Biochemist: The target is serine acetyltransferase from Lactobacillaceae: MNRKQLKNKLVQVIMGLDGRVQFSDYVWQDVRLQPEYWSKWLVFIYRLGRINLYYSKPHSVRKKIWRKIYLKLNIKVTEGKLNSHLPASAYIGQGSKFFHPYGVIINSHAYVGGHSVFRHNVTIGNLGQGSQDSPRIEYRASFGSGSTLIGPIHIGHHATTGANAVVTKSFPDYAVIVGVPGKNIRQK

The starting design is a 64-residue minibinder: MDEAEKELIKKAEKYLKELMEIAEEDIKSGGRPSEENFERAVEILRKAYREMDEYEEKEDEEER

Predicted structure:
Amino acid sequence: MNRKQLKNKLVQVIMGLDGRVQFSDYVWQDVRLQPEYWSKWLVFIYRLGRINLYYSKPHSVRKKIWRKIYLKLNIKVTEGKLNSHLPASAYIGQGSKFFHPYGVIINSHAYVGGHSVFRHNVTIGNLGQGSQDSPRIEYRASFGSGSTLIGPIHIGHHATTGANAVVTKSFPDYAVIVGVPGKNIRQK
Amino acid sequence: MDEAEKELIKKAEKYLKELMEIAEEDIKSGGRPSEENFERAVEILRKAYREMDEYEEKEDEEER
Repeated sequence: MNRKQLKNKLVQVIMGLDGRVQFSDYVWQDVRLQPEYWSKWLVFIYRLGRINLYYSKPHSVRKKIWRKIYLKLNIKVTEGKLNSHLPASAYIGQGSKFFHPYGVIINSHAYVGGHSVFRHNVTIGNLGQGSQDSPRIEYRASFGSGSTLIGPIHIGHHATTGANAVVTKSFPDYAVIVGVPGKNIRQK
Repeated sequence: MDEAEKELIKKAEKYLKELMEIAEEDIKSGGRPSEENFERAVEILRKAYREMDEYEEKEDEEER
């Protein structure tokens, strides 16, 4: 794999998409998996924002129109109704579910792998300025209600945070992280 | 692309108005509106996306 191919692969992984985006496949397939009505709206709007940011040509008519639609819905529903913050630049992998889409606050540079589960009042944030201060959580994570993940940390796949856990350091695959500060209670 | 672009923008403003009305109705109902309302919102945007695709395809063909 040459350097250009590797860069393209990394971009696709970060954005969660391969090549051209089809609305039904990208938006609807993820939306239909959501367990609650307002989780459908949250994910719907998030995927629209992704299309605007990453799959619309700069200065095109599509970019202008889609941006307006996305911003209006995001302000009214995601930030207004749901008291949540899920920017289009944050990476949430396909297949992830929101089992209460309220009070979910995700930093614009966060990465969460696919098939992850978010409960209400989950915070994934940075410590300050810059993208490297944002958490990277691998696929199939399960975030307990009220849990907080902060800073330049790496969380392995299949990790679970307990309710109200505060996670400020990195943990391996399959970790079960509870408490303040978060500690791994998995016996591996 | 004076007339075709103007028509697309005009349609988009109508679609946006309809989408905001659906969202506002669902908010007022406390999240109890029918799945039909959400499916209408999805269909409006699917249609809008397709129309934007068709417009951009014609532009690309004219440049060839």

Where does it sit?

Structural biologist: Its two helices lie against a helical face of the target. The target's Phe23, Trp28, Tyr37, Trp38, Trp41, Phe44, Leu48, Ile65, Trp66 and Ile69 form a largely hydrophobic surface, bordered by positive side chains such as Lys40, Arg62, Lys68 and Lys76. Every structure and binding effect we discuss is computed, not measured.

Biochemist: The first variant swaps the binder's alanine 23 to phenylalanine and aspartate 53 to tyrosine.

Structural biologist: Predicted affinity falls, so the starting sequence remains our working design. Binder Ala23 rests against target Trp41, and Asp53 forms a salt bridge with target Arg62. The variant cannot be placed reliably, but crowding at one position and lost charge pairing at the other are both plausible.

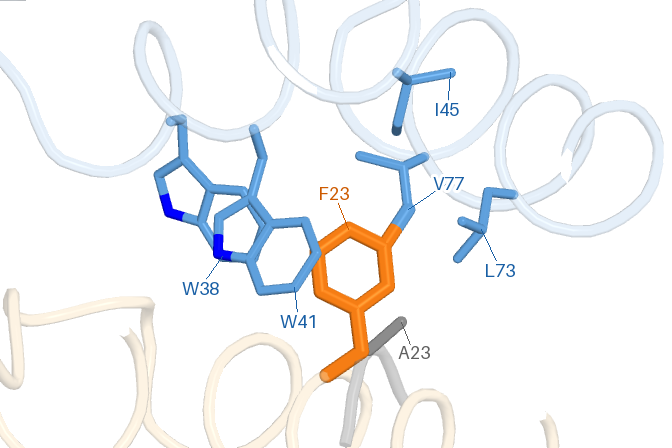
Alanine 23 to phenylalanine near target Trp38 and Trp41, with the old side chain gray, the new one orange and target residues blue. Dashes in these pictures mark polar contacts in a single prediction; the text counts only contacts that most of the models share.

Biochemist: What about phenylalanine 38 to alanine, with tyrosine 49 to tryptophan?

Structural biologist: Predicted binding is reduced, and neither swap stays. Binder Phe38 nestles among target Val31, Tyr37, Lys40, Trp41 and Phe44, a space alanine could hardly fill. Binder Tyr49 hydrogen-bonds to the backbone of target Val21, which a bulkier ring might disrupt. The new arrangement is uncertain, and either swap could be responsible.

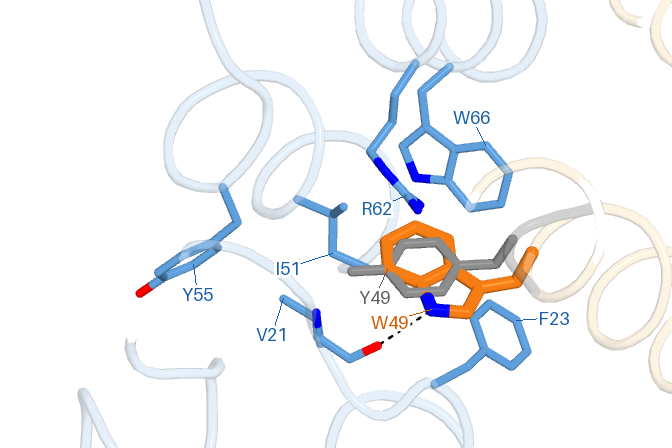
Tyrosine 49 to tryptophan near target Val21, Phe23 and Trp66.

Biochemist: And glutamate 35 to arginine, plus alanine 41 to valine?

Structural biologist: That pair is expected to hurt, so it is dropped. Binder Glu35 lies against target Lys40, where arginine would bring like charges together. Binder Ala41 meets target Trp41, perhaps with no room for branching. Without a dependable model of the complex, both explanations are guesses.

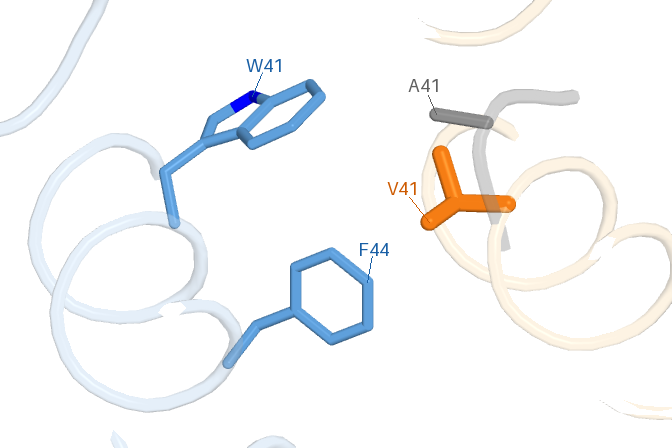
Alanine 41 to valine beside target Trp41 and Phe44.

Biochemist: Next comes aspartate 26 to threonine, with arginine 46 to histidine.

Structural biologist: The modelled interface deteriorates, and the working design stands. Threonine keeps the hydrogen bond to target Tyr37 and the packing against Tyr37 and Trp38, while histidine still meets target Phe23. The contacts don't explain the decline.

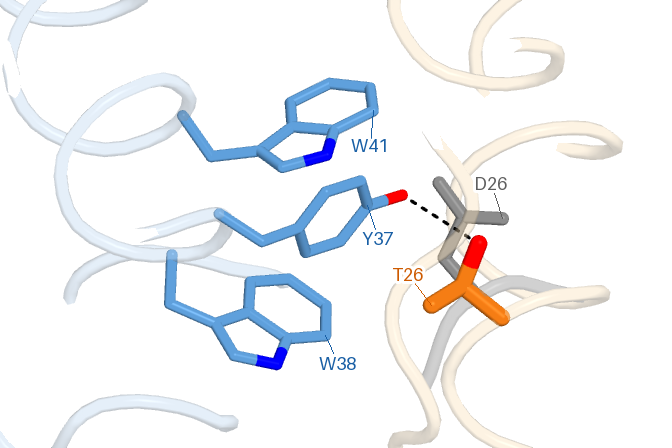
Aspartate 26 to threonine beside target Tyr37, Trp38 and Trp41.

Biochemist: What does tyrosine 49 to leucine do alone?

Structural biologist: Predicted affinity falls sharply, so tyrosine stays. Besides its hydrogen bond, it lies against target Phe23, Ile51, Arg62 and Trp66. The leucine variant has no trustworthy placement, but a shorter, purely nonpolar side chain probably cannot serve a spot that also offers polar partners.

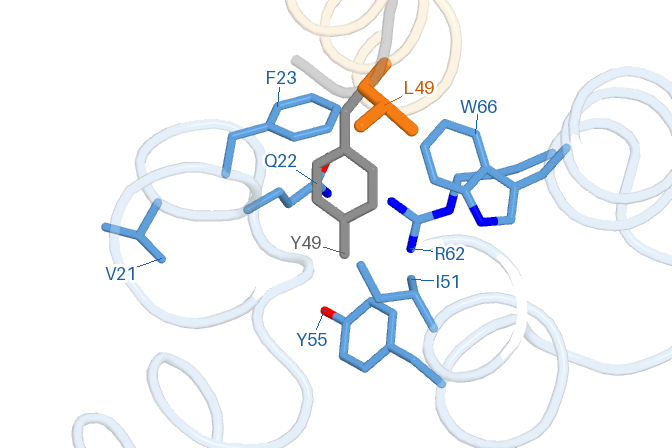
Tyrosine 49 to leucine near target Val21, Phe23, Arg62 and Trp66.

Biochemist: How about asparagine 37 to threonine and glutamate 56 to aspartate?

Structural biologist: Predicted binding is reduced, and both are discarded. Binder Asn37 only grazes target Tyr37, while Glu56 packs against target Arg62 and pairs with its charge. Aspartate might fall short, and threonine suits helices poorly, but the variant's position is too uncertain to tell.

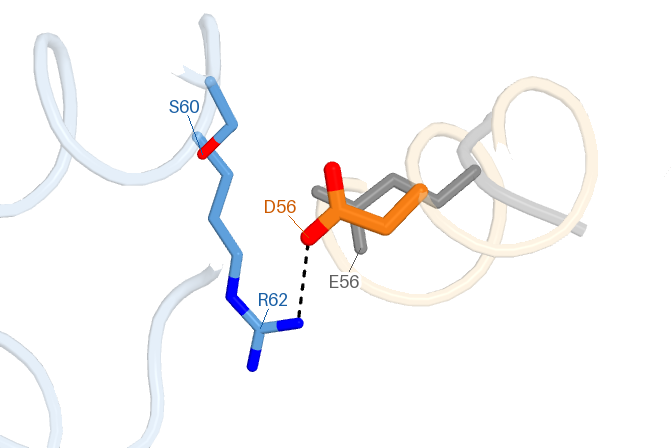
Glutamate 56 to aspartate near target Ser60 and Arg62.

Biochemist: And leucine 45 to valine?

Structural biologist: Predicted affinity rises substantially, making this the working design. Valine keeps leucine's contacts with target Phe23, Phe44, Leu48 and Trp66, giving up Ile69. Elsewhere, binder Glu35 trades packing against target Lys40 for a salt bridge. A smaller side chain may let the helix settle more comfortably into this hydrophobic patch.

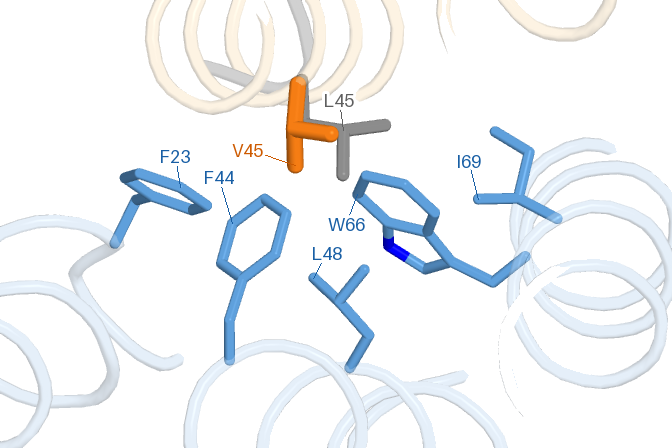
Leucine 45 to valine among target Phe23, Phe44, Leu48, Trp66 and Ile69.

Biochemist: Then serine 34 to alanine, together with alanine 48 to leucine?

Structural biologist: The modelled interface improves, and both are carried forward. Binder position 34, in the loop, only brushes target Tyr37 either way. At 48, leucine lies against target Trp66, which alanine scarcely reached. That added hydrophobic contact is the likelier cause, though the swaps aren't separated. Binder Glu35 loses its salt bridge.

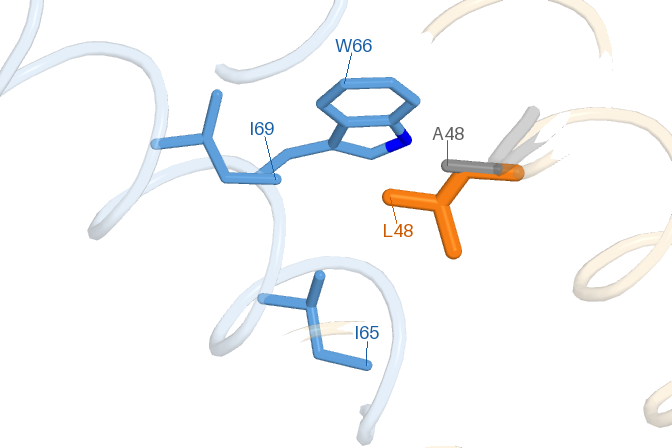
Alanine 48 to leucine near target Ile65, Trp66 and Ile69.

Biochemist: What happens with isoleucine 9 to tyrosine?

Structural biologist: Predicted binding is essentially unchanged, so it isn't adopted. The ring, on the binder's first helix, rests on target Val61 and Ile65, which isoleucine hardly reached. That extra contact alone brings no clear benefit.

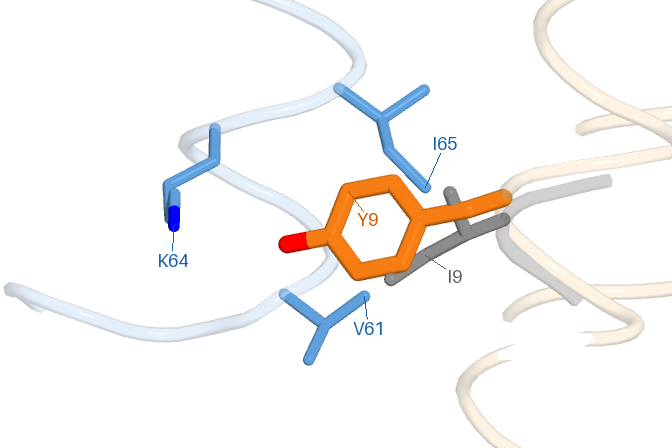
Isoleucine 9 to tyrosine near target Val61, Lys64 and Ile65.

Biochemist: And arginine 46 to leucine, with methionine 52 to leucine?

Structural biologist: Predicted affinity holds about level, and the working design stays. Binder Arg46, by now against target Trp28, gives way to a leucine against Phe23. At 52, leucine retains target Arg62 and Trp66 but loses Ile65. These look like roughly equivalent ways to cover the surface.

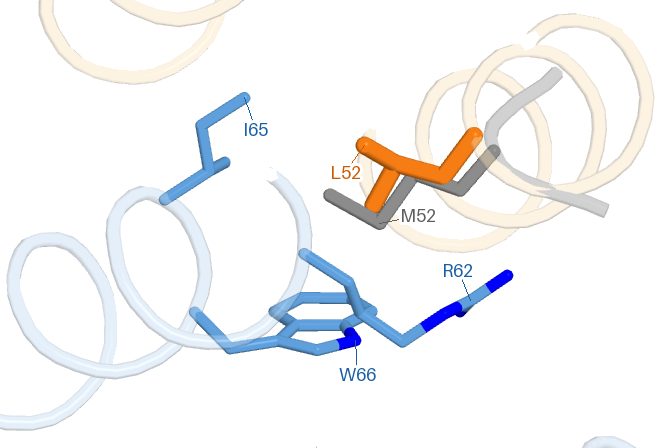
Methionine 52 to leucine near target Arg62, Ile65 and Trp66.

Biochemist: What about phenylalanine 38 to tryptophan and leucine 48 to glutamine?

Structural biologist: This is expected to hurt badly, and neither is kept. Tryptophan may overfill the aromatic pocket around binder Phe38, while glutamine would put a polar group where leucine covers target Trp66. No reliable arrangement emerges, so I can't divide the blame.

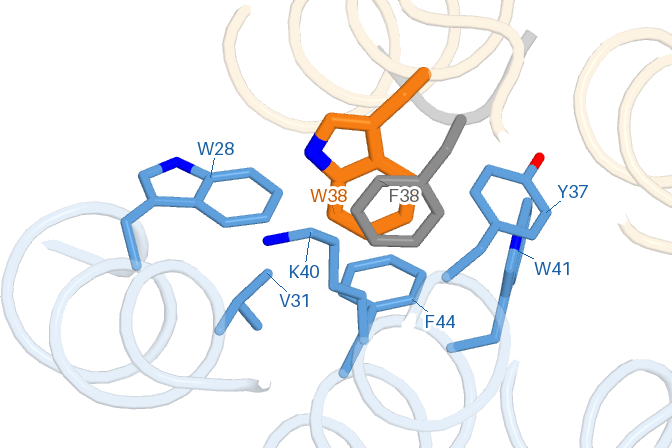
Phenylalanine 38 to tryptophan among target Trp28, Tyr37, Trp41 and Phe44.

Biochemist: Now isoleucine 9 to tyrosine again, with aspartate 26 to alanine.

Structural biologist: Predicted binding is improved, and both join the working design. Tyrosine again covers target Val61 and Ile65. Alanine stays against target Tyr37 and Trp38 but loses the hydrogen bond to Tyr37, which binder Asn37 now supplies. Binder Ala23 gains contact with target Trp41, and Glu35 regains its bridge to target Lys40. Since tyrosine alone was neutral, alanine or the combination seems responsible, perhaps by removing a charge from between aromatic rings.

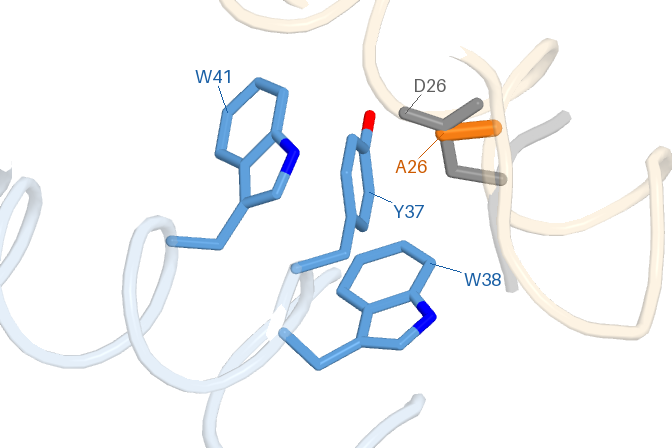
Aspartate 26 to alanine beside target Tyr37, Trp38 and Trp41.

Biochemist: And tyrosine 49 to glutamate, plus methionine 52 to isoleucine?

Structural biologist: Predicted affinity barely moves, so neither is taken up. At this stage binder Tyr49 lies against target Phe23 and Trp66 and hydrogen-bonds to target Asn52. Glutamate keeps Phe23, hydrogen-bonds to Trp66 and forms a salt bridge with target Arg62. Those polar links, impossible for leucine, may compensate for the missing ring. Isoleucine preserves methionine's contacts.

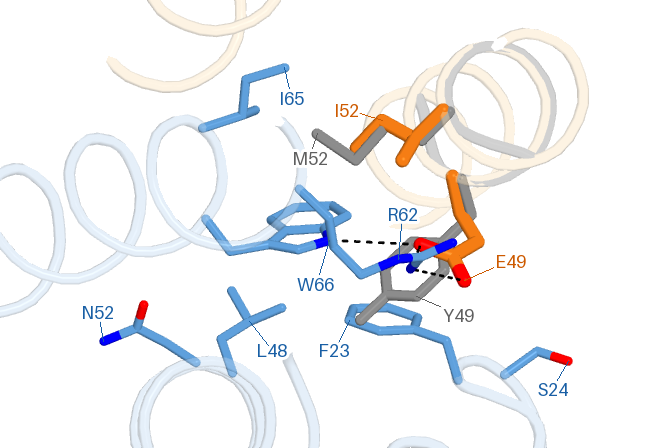
Tyrosine 49 to glutamate and methionine 52 to isoleucine near target Phe23, Asn52, Arg62 and Trp66.

Biochemist: What does glutamate 59 to valine do?

Structural biologist: Predicted binding is about the same, and glutamate stays. Neither side chain, near the binder's end, has a steady target contact. Elsewhere, binder Glu56 gains packing with target Arg62, while Met20 loses target Leu73.

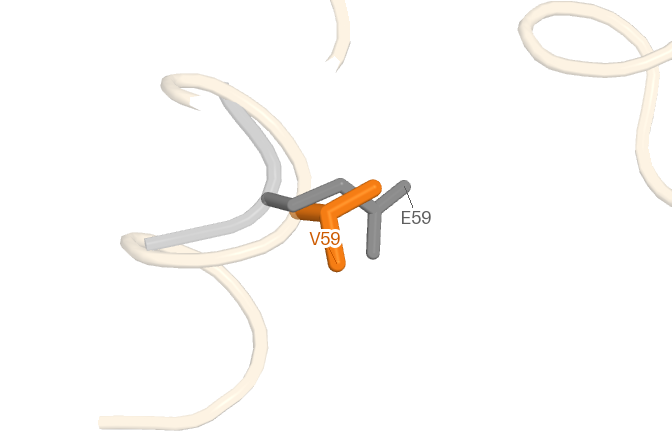
Glutamate 59 to valine, with no target residue close enough to draw.

Biochemist: How about alanine 26 to tryptophan and valine 45 to phenylalanine?

Structural biologist: The modelled interface deteriorates markedly, so both are rejected. Each larger residue touches the same target partners as before, but the binder's first helix loses contacts: Leu16 with target Lys68, Ile22 with Trp41, and Ile27 with Lys76. Added bulk at either position may lever that helix away, despite new contacts on the second.

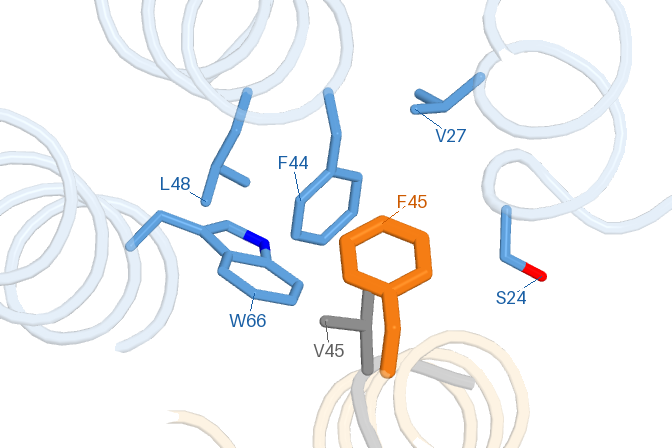
Valine 45 to phenylalanine near target Phe44, Leu48 and Trp66.

Biochemist: Next is asparagine 37 to leucine, with glutamate 57 to arginine.

Structural biologist: The pair is expected to make little difference and isn't retained. Leucine forfeits the hydrogen bond to target Tyr37, but the backbone of binder Ala34 picks one up. Arginine, replacing a residue with no steady contact, approaches the like charge of target Arg20. Binder Arg46 loses a salt bridge to target Asp25.

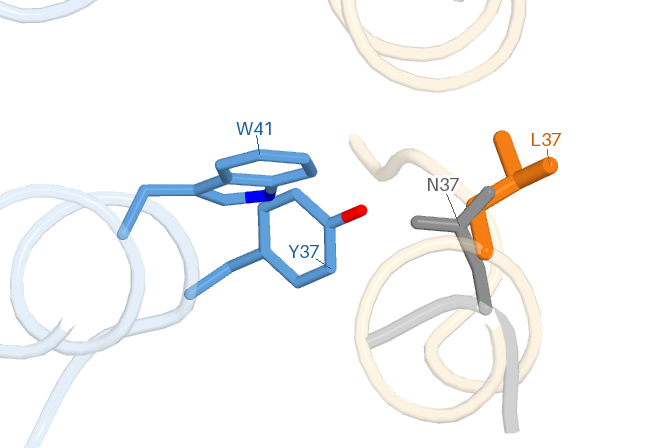
Asparagine 37 to leucine near target Tyr37 and Trp41.

Biochemist: And asparagine 37 to leucine with methionine 52 to isoleucine?

Structural biologist: Predicted affinity is little changed, leaving the working design in place. Again binder Ala34 takes over the hydrogen bond to target Tyr37, which may be why asparagine is dispensable, and again the bridge to target Asp25 goes. Isoleucine keeps target Arg62, Ile65 and Trp66.

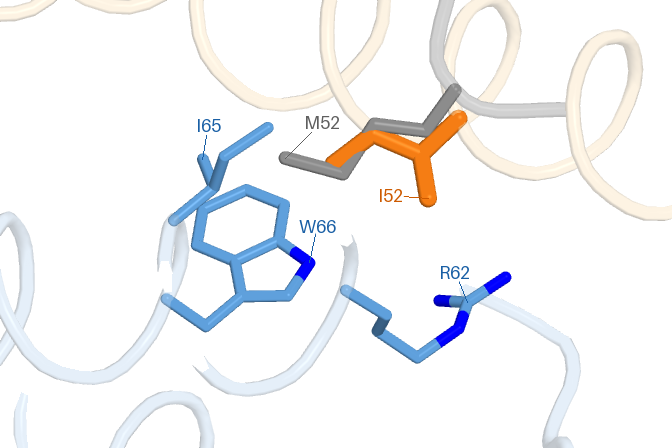
Methionine 52 to isoleucine near target Arg62, Ile65 and Trp66.

Biochemist: What about methionine 52 to isoleucine by itself?

Structural biologist: The modelled interface is about as good as before, so methionine stays. Isoleucine meets the same target residues, suggesting that either medium-sized hydrophobic side chain serves here.

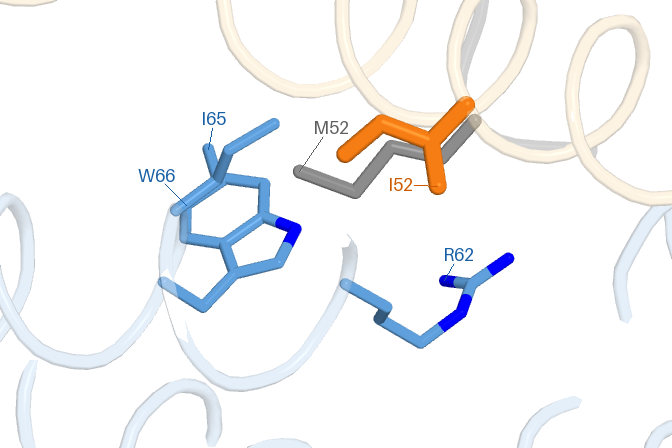
Methionine 52 to isoleucine alone, beside target Arg62, Ile65 and Trp66.

Biochemist: Which design comes out best?

Structural biologist: The one carrying isoleucine 9 to tyrosine, aspartate 26 to alanine, serine 34 to alanine, leucine 45 to valine and alanine 48 to leucine. Its predicted binding is greatly improved over the start, and its interface is modelled with confidence.

Its sequence is: MDEAEKELYKKAEKYLKELMEIAEEAIKSGGRPAEENFERAVEIVRKLYREMDEYEEKEDEEER

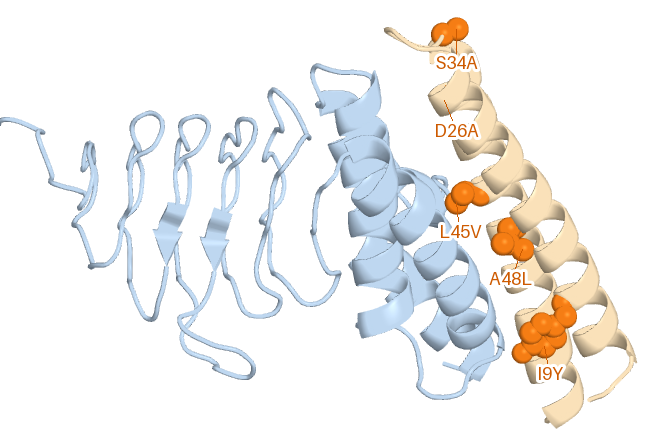
The final complex, target pale blue and binder pale orange, with side chains that differ from the start as orange spheres.

Biochemist: So what does this target want from a binder?

Structural biologist: The predictions favor carefully sized hydrophobic side chains. Binder Phe38 fills the pocket by target Tyr37, Trp41 and Phe44, while Val45 and Leu48 cover target Trp66. Valine at 45 is the clearest single gain. Alanines at binder 23, 26 and 41 suit the surface around target Trp38 and Trp41, and position 52 accepts methionine, isoleucine or apparently leucine. Position 49 seems to need both packing and a polar partner, as tyrosine or glutamate provides.

Around the rim, the favored design pairs binder Glu13 with target Lys68, Glu24 with Lys76, Glu35 with Lys40, and Asp53 and Glu56 with Arg62, though none of these is tested alone. The predictions argue against leucine at binder 49 and, more tentatively because the swaps come in pairs, against bulky rings at 23, 26 or 45, resizing Phe38, or putting a polar side chain at 48.